The binder covers a surface of an IDEAL domain-containing protein from Paenibacillaceae that is made mostly of strands and loops, with a patch of helix alongside. The binder itself is a helical minibinder of 94 residues. The structures and binding effects described here are all computed, and none is measured.

Target sequence: MNSIVTCKCIGNYGHAITKGKSYEVIESSEGKFRISGDHGRRVWISKAYFIEGNTEVPILNNWKLDDDINDYELIEVTLTFTNKSRRWCLITTPEKLKTYFNERESDPPGIYLQHLIIVKTLTEDDIDRTLFFLDNQDELFTASKPLE

Starting binder sequence: MEKIRKIIKEEEREKIFEKGNEFALFLGRPPISEKKFEEFIELLEEIFENGDAKDEDEFVEKLQDIINFNEEYKDSDSMEDLFSAFMEILIELE

In the starting model, binder helix 4 lies against the target strands carrying K32, R34 and R41 to W44. Helix 5 meets the target loop carrying N12, Y13 and H15, and helix 2 reaches the same loop and target F133. Substitutions are always in the binder. Each mutant is compared with the parent sequence, meaning the best design up to that point.

Q64->Y replaces a helix 4 glutamine that hydrogen-bonds to the backbone of target R42 and W44 and rests against V43. It may render the binder far less potent at binding the target. The mutant cannot be placed reliably, so its contacts are unknown. A rigid aromatic ring probably fits poorly where a slender amide meets the strand backbone.

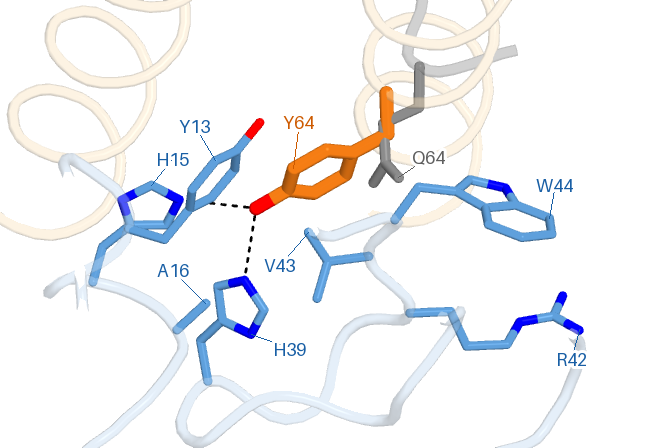
Q64->Y beside target R42, V43 and W44, with the old side chain in gray, the new one in orange and target residues in blue. Dashes in these pictures mark polar contacts in a single prediction; only those that persist from model to model count as bonds in the text.

E56->W and E80->N together alter a helix 4 salt bridge to target R41 and a helix 5 residue that hydrogen-bonds to and lies against target Y13. The probable effect on binding is a large impairment. W56 only grazes R41, and N80 keeps the hydrogen bond without the packing. Binder V60 also loses R41, and binder S84 loses a hydrogen bond to target N12. Both helices seem to loosen, but the cost cannot be assigned to either substitution.

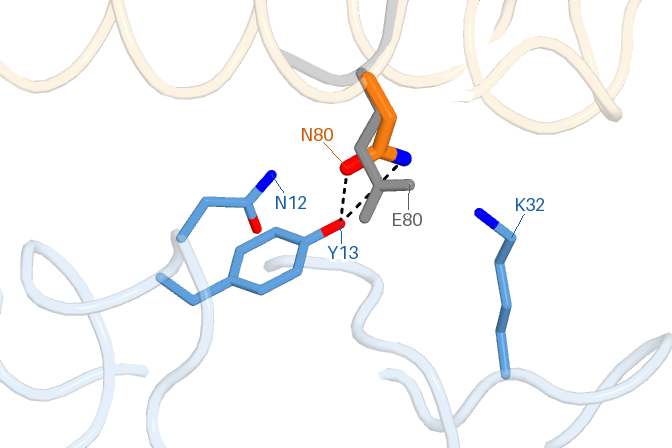
E80->N with target N12, Y13 and K32.

L27->V shortens a helix 2 residue lying against target G11 and N12, while L90->Y enlarges a helix 5 residue at the fringe of target R41. The predicted direction of binding is downward. Y90 hydrogen-bonds to and leans on R41, and binder F69 gains target E30. However, V27 leaves the loop and just brushes target F133, and binder E56 loses its salt bridge. These losses may outweigh the gains.

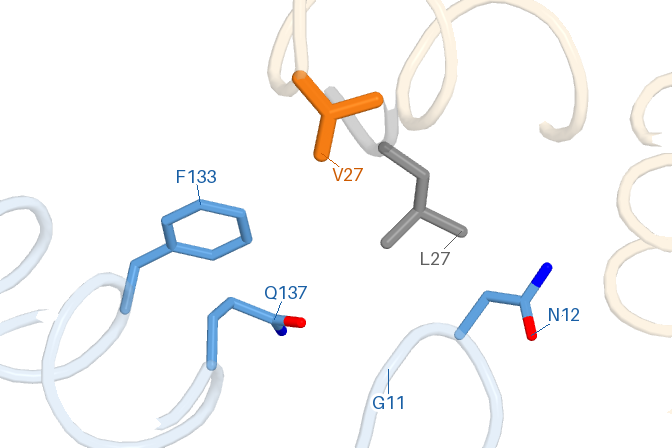
L27->V with target G11, N12, F133 and Q137.

F26->N exchanges a helix 2 ring that rests on target F133 for a small amide. Against the parent sequence, this mutant wins on predicted affinity, and it is carried forward. N26 still touches F133, so the contacts do not explain the gain, though they show that this contact needs no aromatic partner.

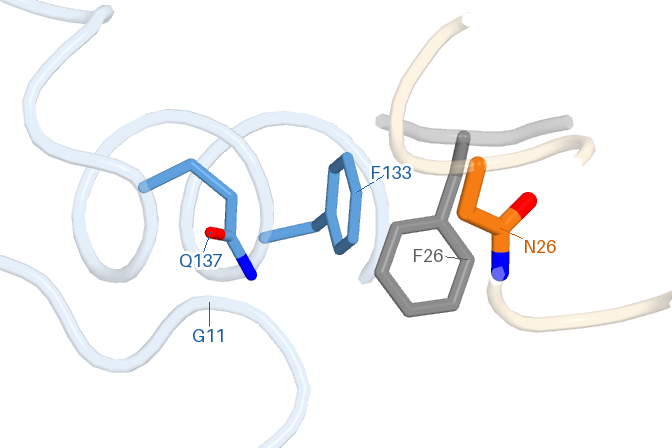
F26->N with target G11, F133 and Q137.

F69->L removes a helix 4 ring that sits against target S29 and W44. It is predicted to leave a much poorer binder. L69 retains W44 but misses S29. Binder Q64 loses its hydrogen bond to the target R42 backbone, although binder D65 gains a salt bridge with target R34. The broad ring probably helps seat the helix along the strands in a way that leucine cannot.

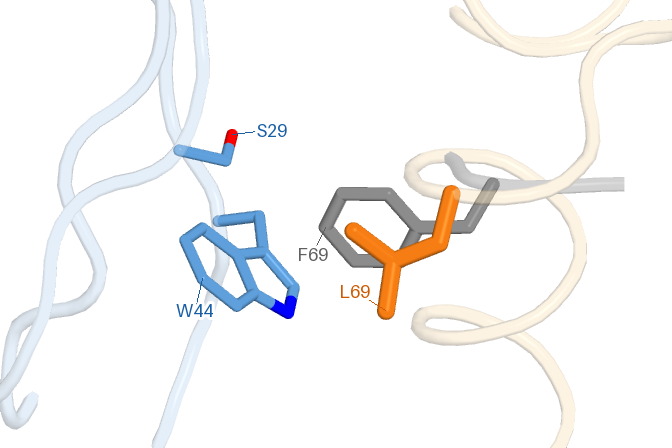
F69->L with target S29 and W44.

S84->R enlarges a helix 5 serine that nestles against target N12 and hydrogen-bonds to both its side chain and its backbone. The mutant may be far less potent at binding the target. No dependable binding arrangement emerges for it. A long, charged side chain is probably hard to accommodate so close to the loop.

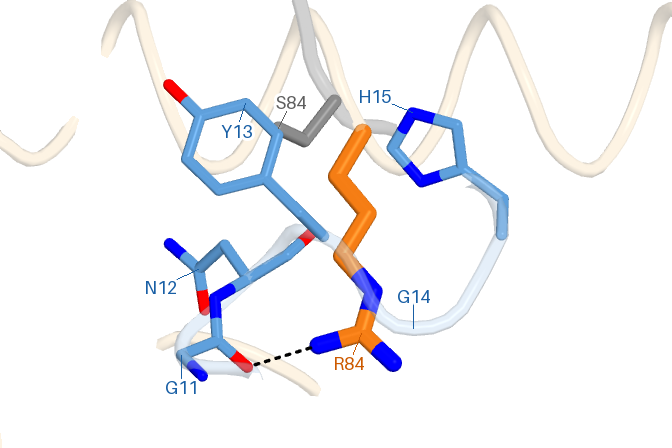
S84->R with the target loop from G11 to H15.

D57->P replaces a helix 4 aspartate that forms a salt bridge with target R41. A large impairment of binding is probable. The model leaves the mutant's position on the target uncertain. Proline removes both the charge and a backbone hydrogen-bond donor, so a lost salt bridge, a distorted helix or both could be responsible.

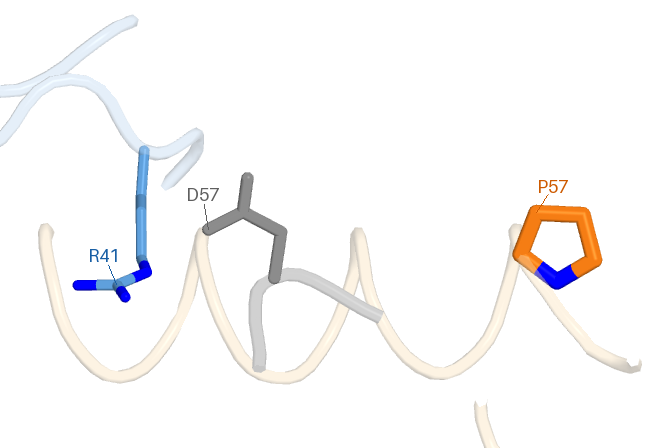
D57->P near target R41, with the mutant laid onto the pose of the parent sequence.

N68->F changes a helix 4 asparagine that hydrogen-bonds to target K32 and touches both K32 and W44. Predicted binding moves in neither direction, and N68 stays. F68 gives up the hydrogen bond but lies against target Y13, K32 and W44, while binder F69 and K74 gain contacts with target E30. Added packing plausibly offsets the lost polar interaction.

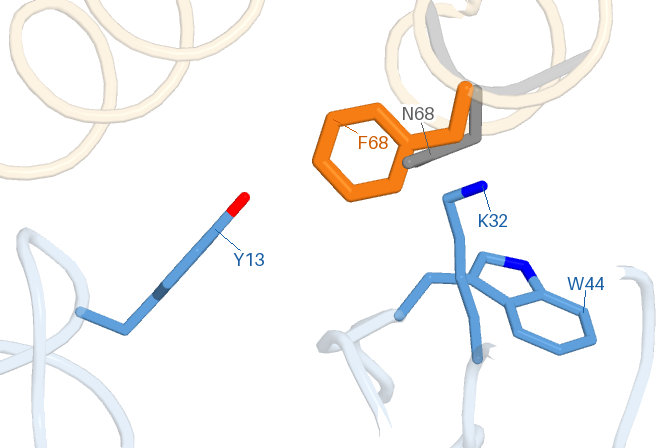
N68->F with target Y13, K32 and W44.

V60->D puts an acid in place of a helix 4 valine that rests against target R41. The mutant loses to the parent sequence on predicted affinity. D60 makes only glancing contact with R41 and forms no salt bridge. This position seems to favor nonpolar contact with the arginine, and another acid among binder E56, D57 and E61 may also be unfavorable.

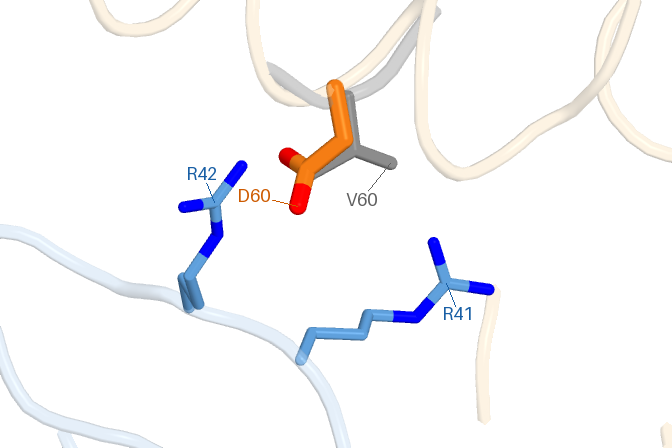
V60->D with target R41 and R42.

E56->V and S84->N replace, respectively, a salt bridge to target R41 and the serine hydrogen-bonded to target N12. The pair is predicted to give a better binder, and both substitutions join N26 in the parent sequence. V56 scarcely reaches R41. N84 trades the hydrogen bonds with N12 for one with target H15 and fits against N12, Y13 and H15. The backbone of binder F23 gains a hydrogen bond to N12, while binder L27 loses target G11. Broader coverage of the loop is a plausible reason, but neither substitution is tested alone.

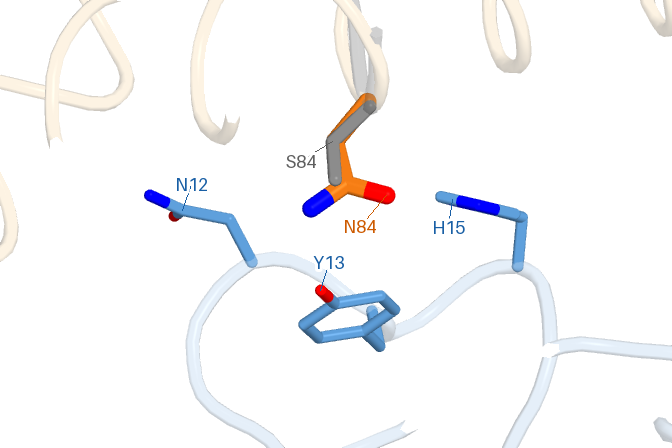
S84->N with target N12, Y13 and H15.

V56->M lengthens a side chain at the edge of target R41, and E61->Q neutralizes a helix 4 glutamate salt-bridged to target R34 and R42. The mutant may be about as potent at binding the target as the parent sequence, which is retained. M56 remains marginal. Q61 hydrogen-bonds to R34 and the R42 backbone, and binder D65 gains a hydrogen bond to target W44. Neutral hydrogen bonds apparently can stand in for these salt bridges.

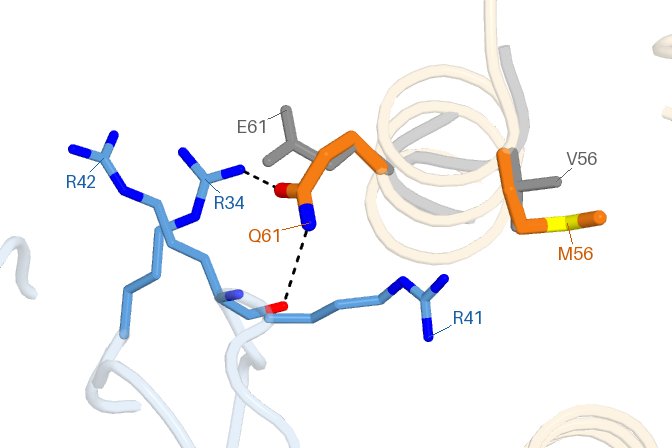
E61->Q and V56->M with target R34, R41 and R42.

L25->E changes a helix 2 leucine that has no persistent contact with the target. The effect on binding is probably a wash, and the substitution is not kept. E25 also stays clear of the target, which likely explains the tolerance.

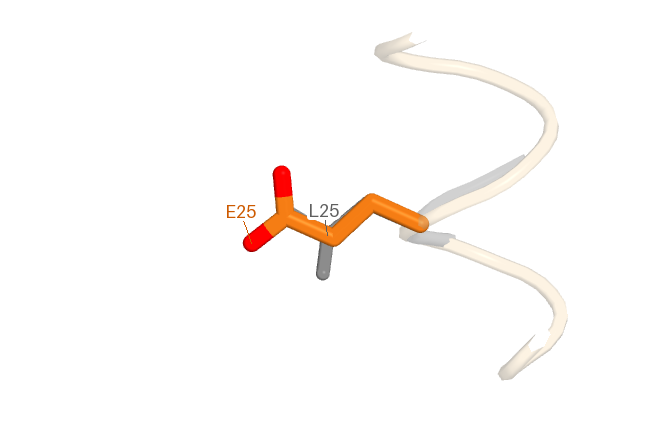
L25->E, with no target residue close enough to be drawn.

D65->Y replaces a helix 4 aspartate that lightly touches target R34 and W44. Predicted binding shows no clear shift, so D65 stays. Y65 finds no lasting partner. Binder L27, Q64 and F69 gain packing with target G11, W44 and K32, respectively, while binder F23, E61 and E80 lose polar interactions with target N12, R42 and Y13. These changes seem to cancel.

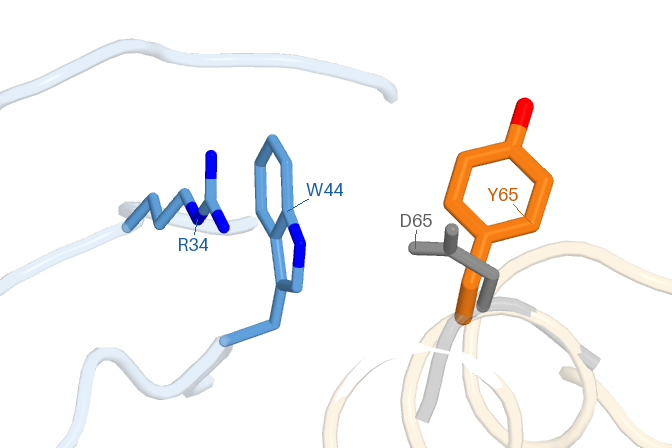
D65->Y with target R34 and W44.

E88->K and L90->R add positive charge to helix 5, where E88 hydrogen-bonds to and rests on target H15 and L90 skims target R41. The mutant loses heavily on predicted affinity. K88 no longer holds H15, and R90 brings its charge close to that of R41. Lost contact and repulsion could both contribute.

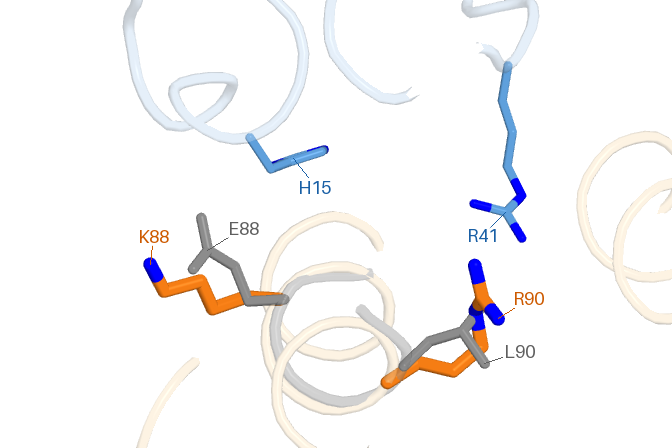
E88->K and L90->R with target H15 and R41.

Q64->E alters the amide bonded to the backbone of target R42 and W44, and N84->I alters the one that spans target N12, Y13 and H15. The result is predicted to be a poorer binder. E64 touches V43 and W44 and keeps the W44 backbone bond, but loses the R42 bond, probably because a carboxylate cannot donate hydrogen. I84 touches N12 and Y13 but loses H15. Binder D81 also loses its hydrogen bond to N12, although binder E80 gains a salt bridge with target K32. Either substitution could account for the decline.

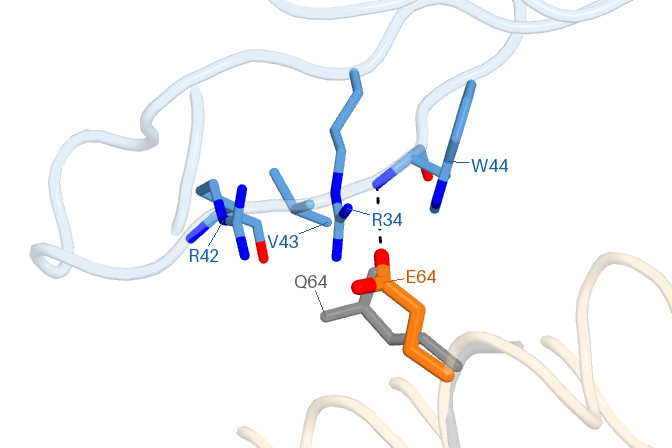
Q64->E with target R34, R42, V43 and W44.

F23->E replaces a helix 2 residue that lies against target N12 and hydrogen-bonds to it through its own backbone, while K74->N removes a loop lysine salt-bridged to target E30. Together they may render the binder far less potent at binding the target. Neither new residue keeps a steady contact, and binder Q64 gains packing with target W44 but loses its R42 backbone bond. Releasing contacts at separate sites may unsettle the whole interface.

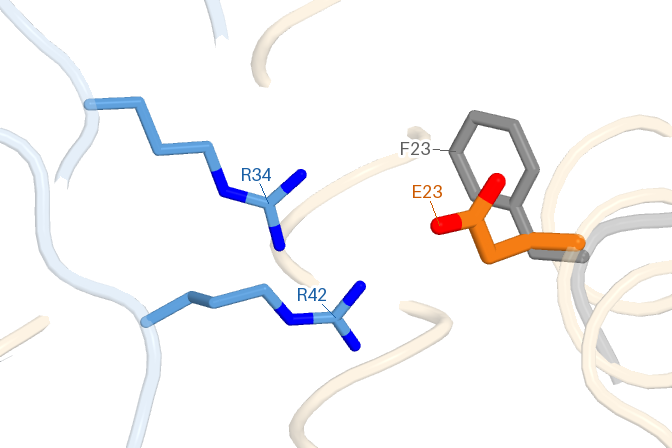
F23->E with target R34 and R42, with the parent binder laid onto the mutant's pose.

N84->A and E88->T shorten the helix 5 residues that hydrogen-bond to target H15, of which N84 also touches N12 and Y13. The probable effect is impaired binding. A84 hardly reaches N12 or H15, and T88 only grazes H15. Binder F83 takes over packing against Y13 from E80, and binder Q64 gains packing with target W44. The shorter side chains probably leave H15 poorly engaged, though their separate effects are unknown.

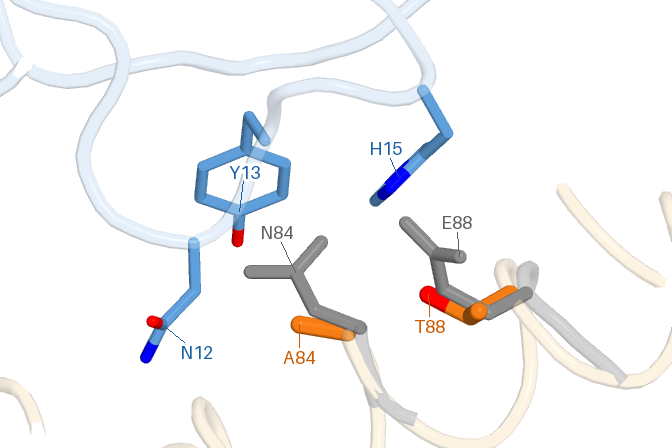
N84->A and E88->T with target N12, Y13 and H15.

I91->V trims a helix 5 residue lying against target H15 and H39. Predicted binding is essentially unchanged, and I91 stays. V91 keeps H39, but both it and binder E88 lose packing against H15. That packing may be dispensable while binder N84 and M87 still meet the histidine.

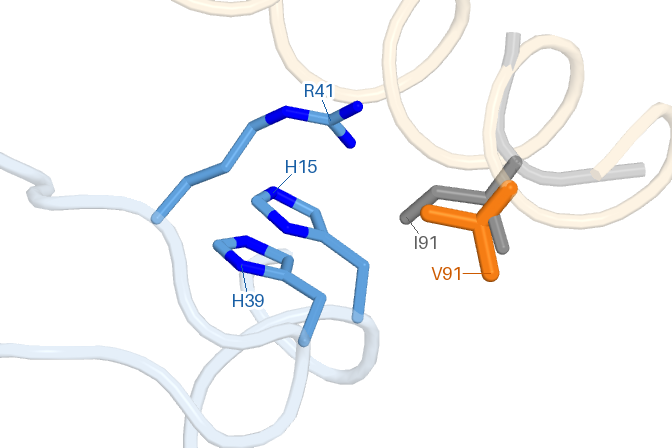
I91->V with target H15, H39 and R41.

The best design overall carries F26->N, E56->V and S84->N. It is predicted to bind far better than the starting design, and its interface is modelled with confidence.

Final binder sequence: MEKIRKIIKEEEREKIFEKGNEFALNLGRPPISEKKFEEFIELLEEIFENGDAKDVDEFVEKLQDIINFNEEYKDSDSMEDLFNAFMEILIELE

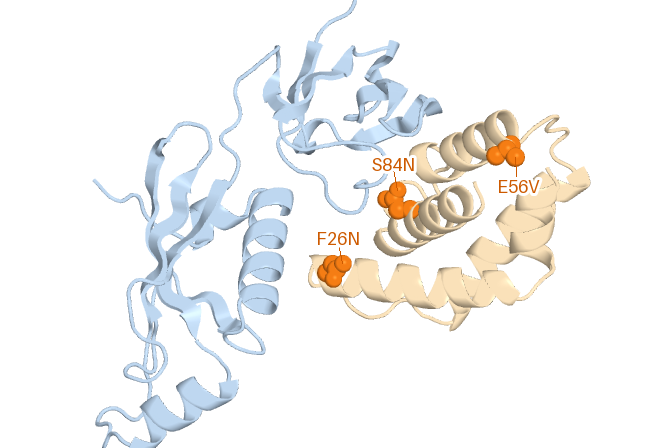
The final complex, with the target in pale blue, the binder in pale orange and side chains that differ from the start as orange spheres.

Along the target strands, the predictions favor glutamine at binder position 64 to hydrogen-bond to the backbone of R42 and W44, and phenylalanine at 69 to cover S29 and W44. Target R41 is best met by aspartate at 57 and a nonpolar valine at 60, whereas the salt bridge from 56 is dispensable in the final design. Position 61 appears to accept an acid or an amide, and 68 an amide or an aromatic ring.

At the target loop of N12, Y13 and H15, the predictions favor a compact polar residue at binder position 84, with asparagine in the best design. They also support keeping F23, L27, E80 and E88 around this loop and K74 opposite target E30, although these are tested only in paired substitutions. Asparagine is preferred to phenylalanine at 26, and positions 25, 65 and 91 tolerate the changes tried. The models disfavor tyrosine at 64, arginine at 84, proline at 57, aspartate at 60, leucine at 69 and added positive charge at 88 and 90 together.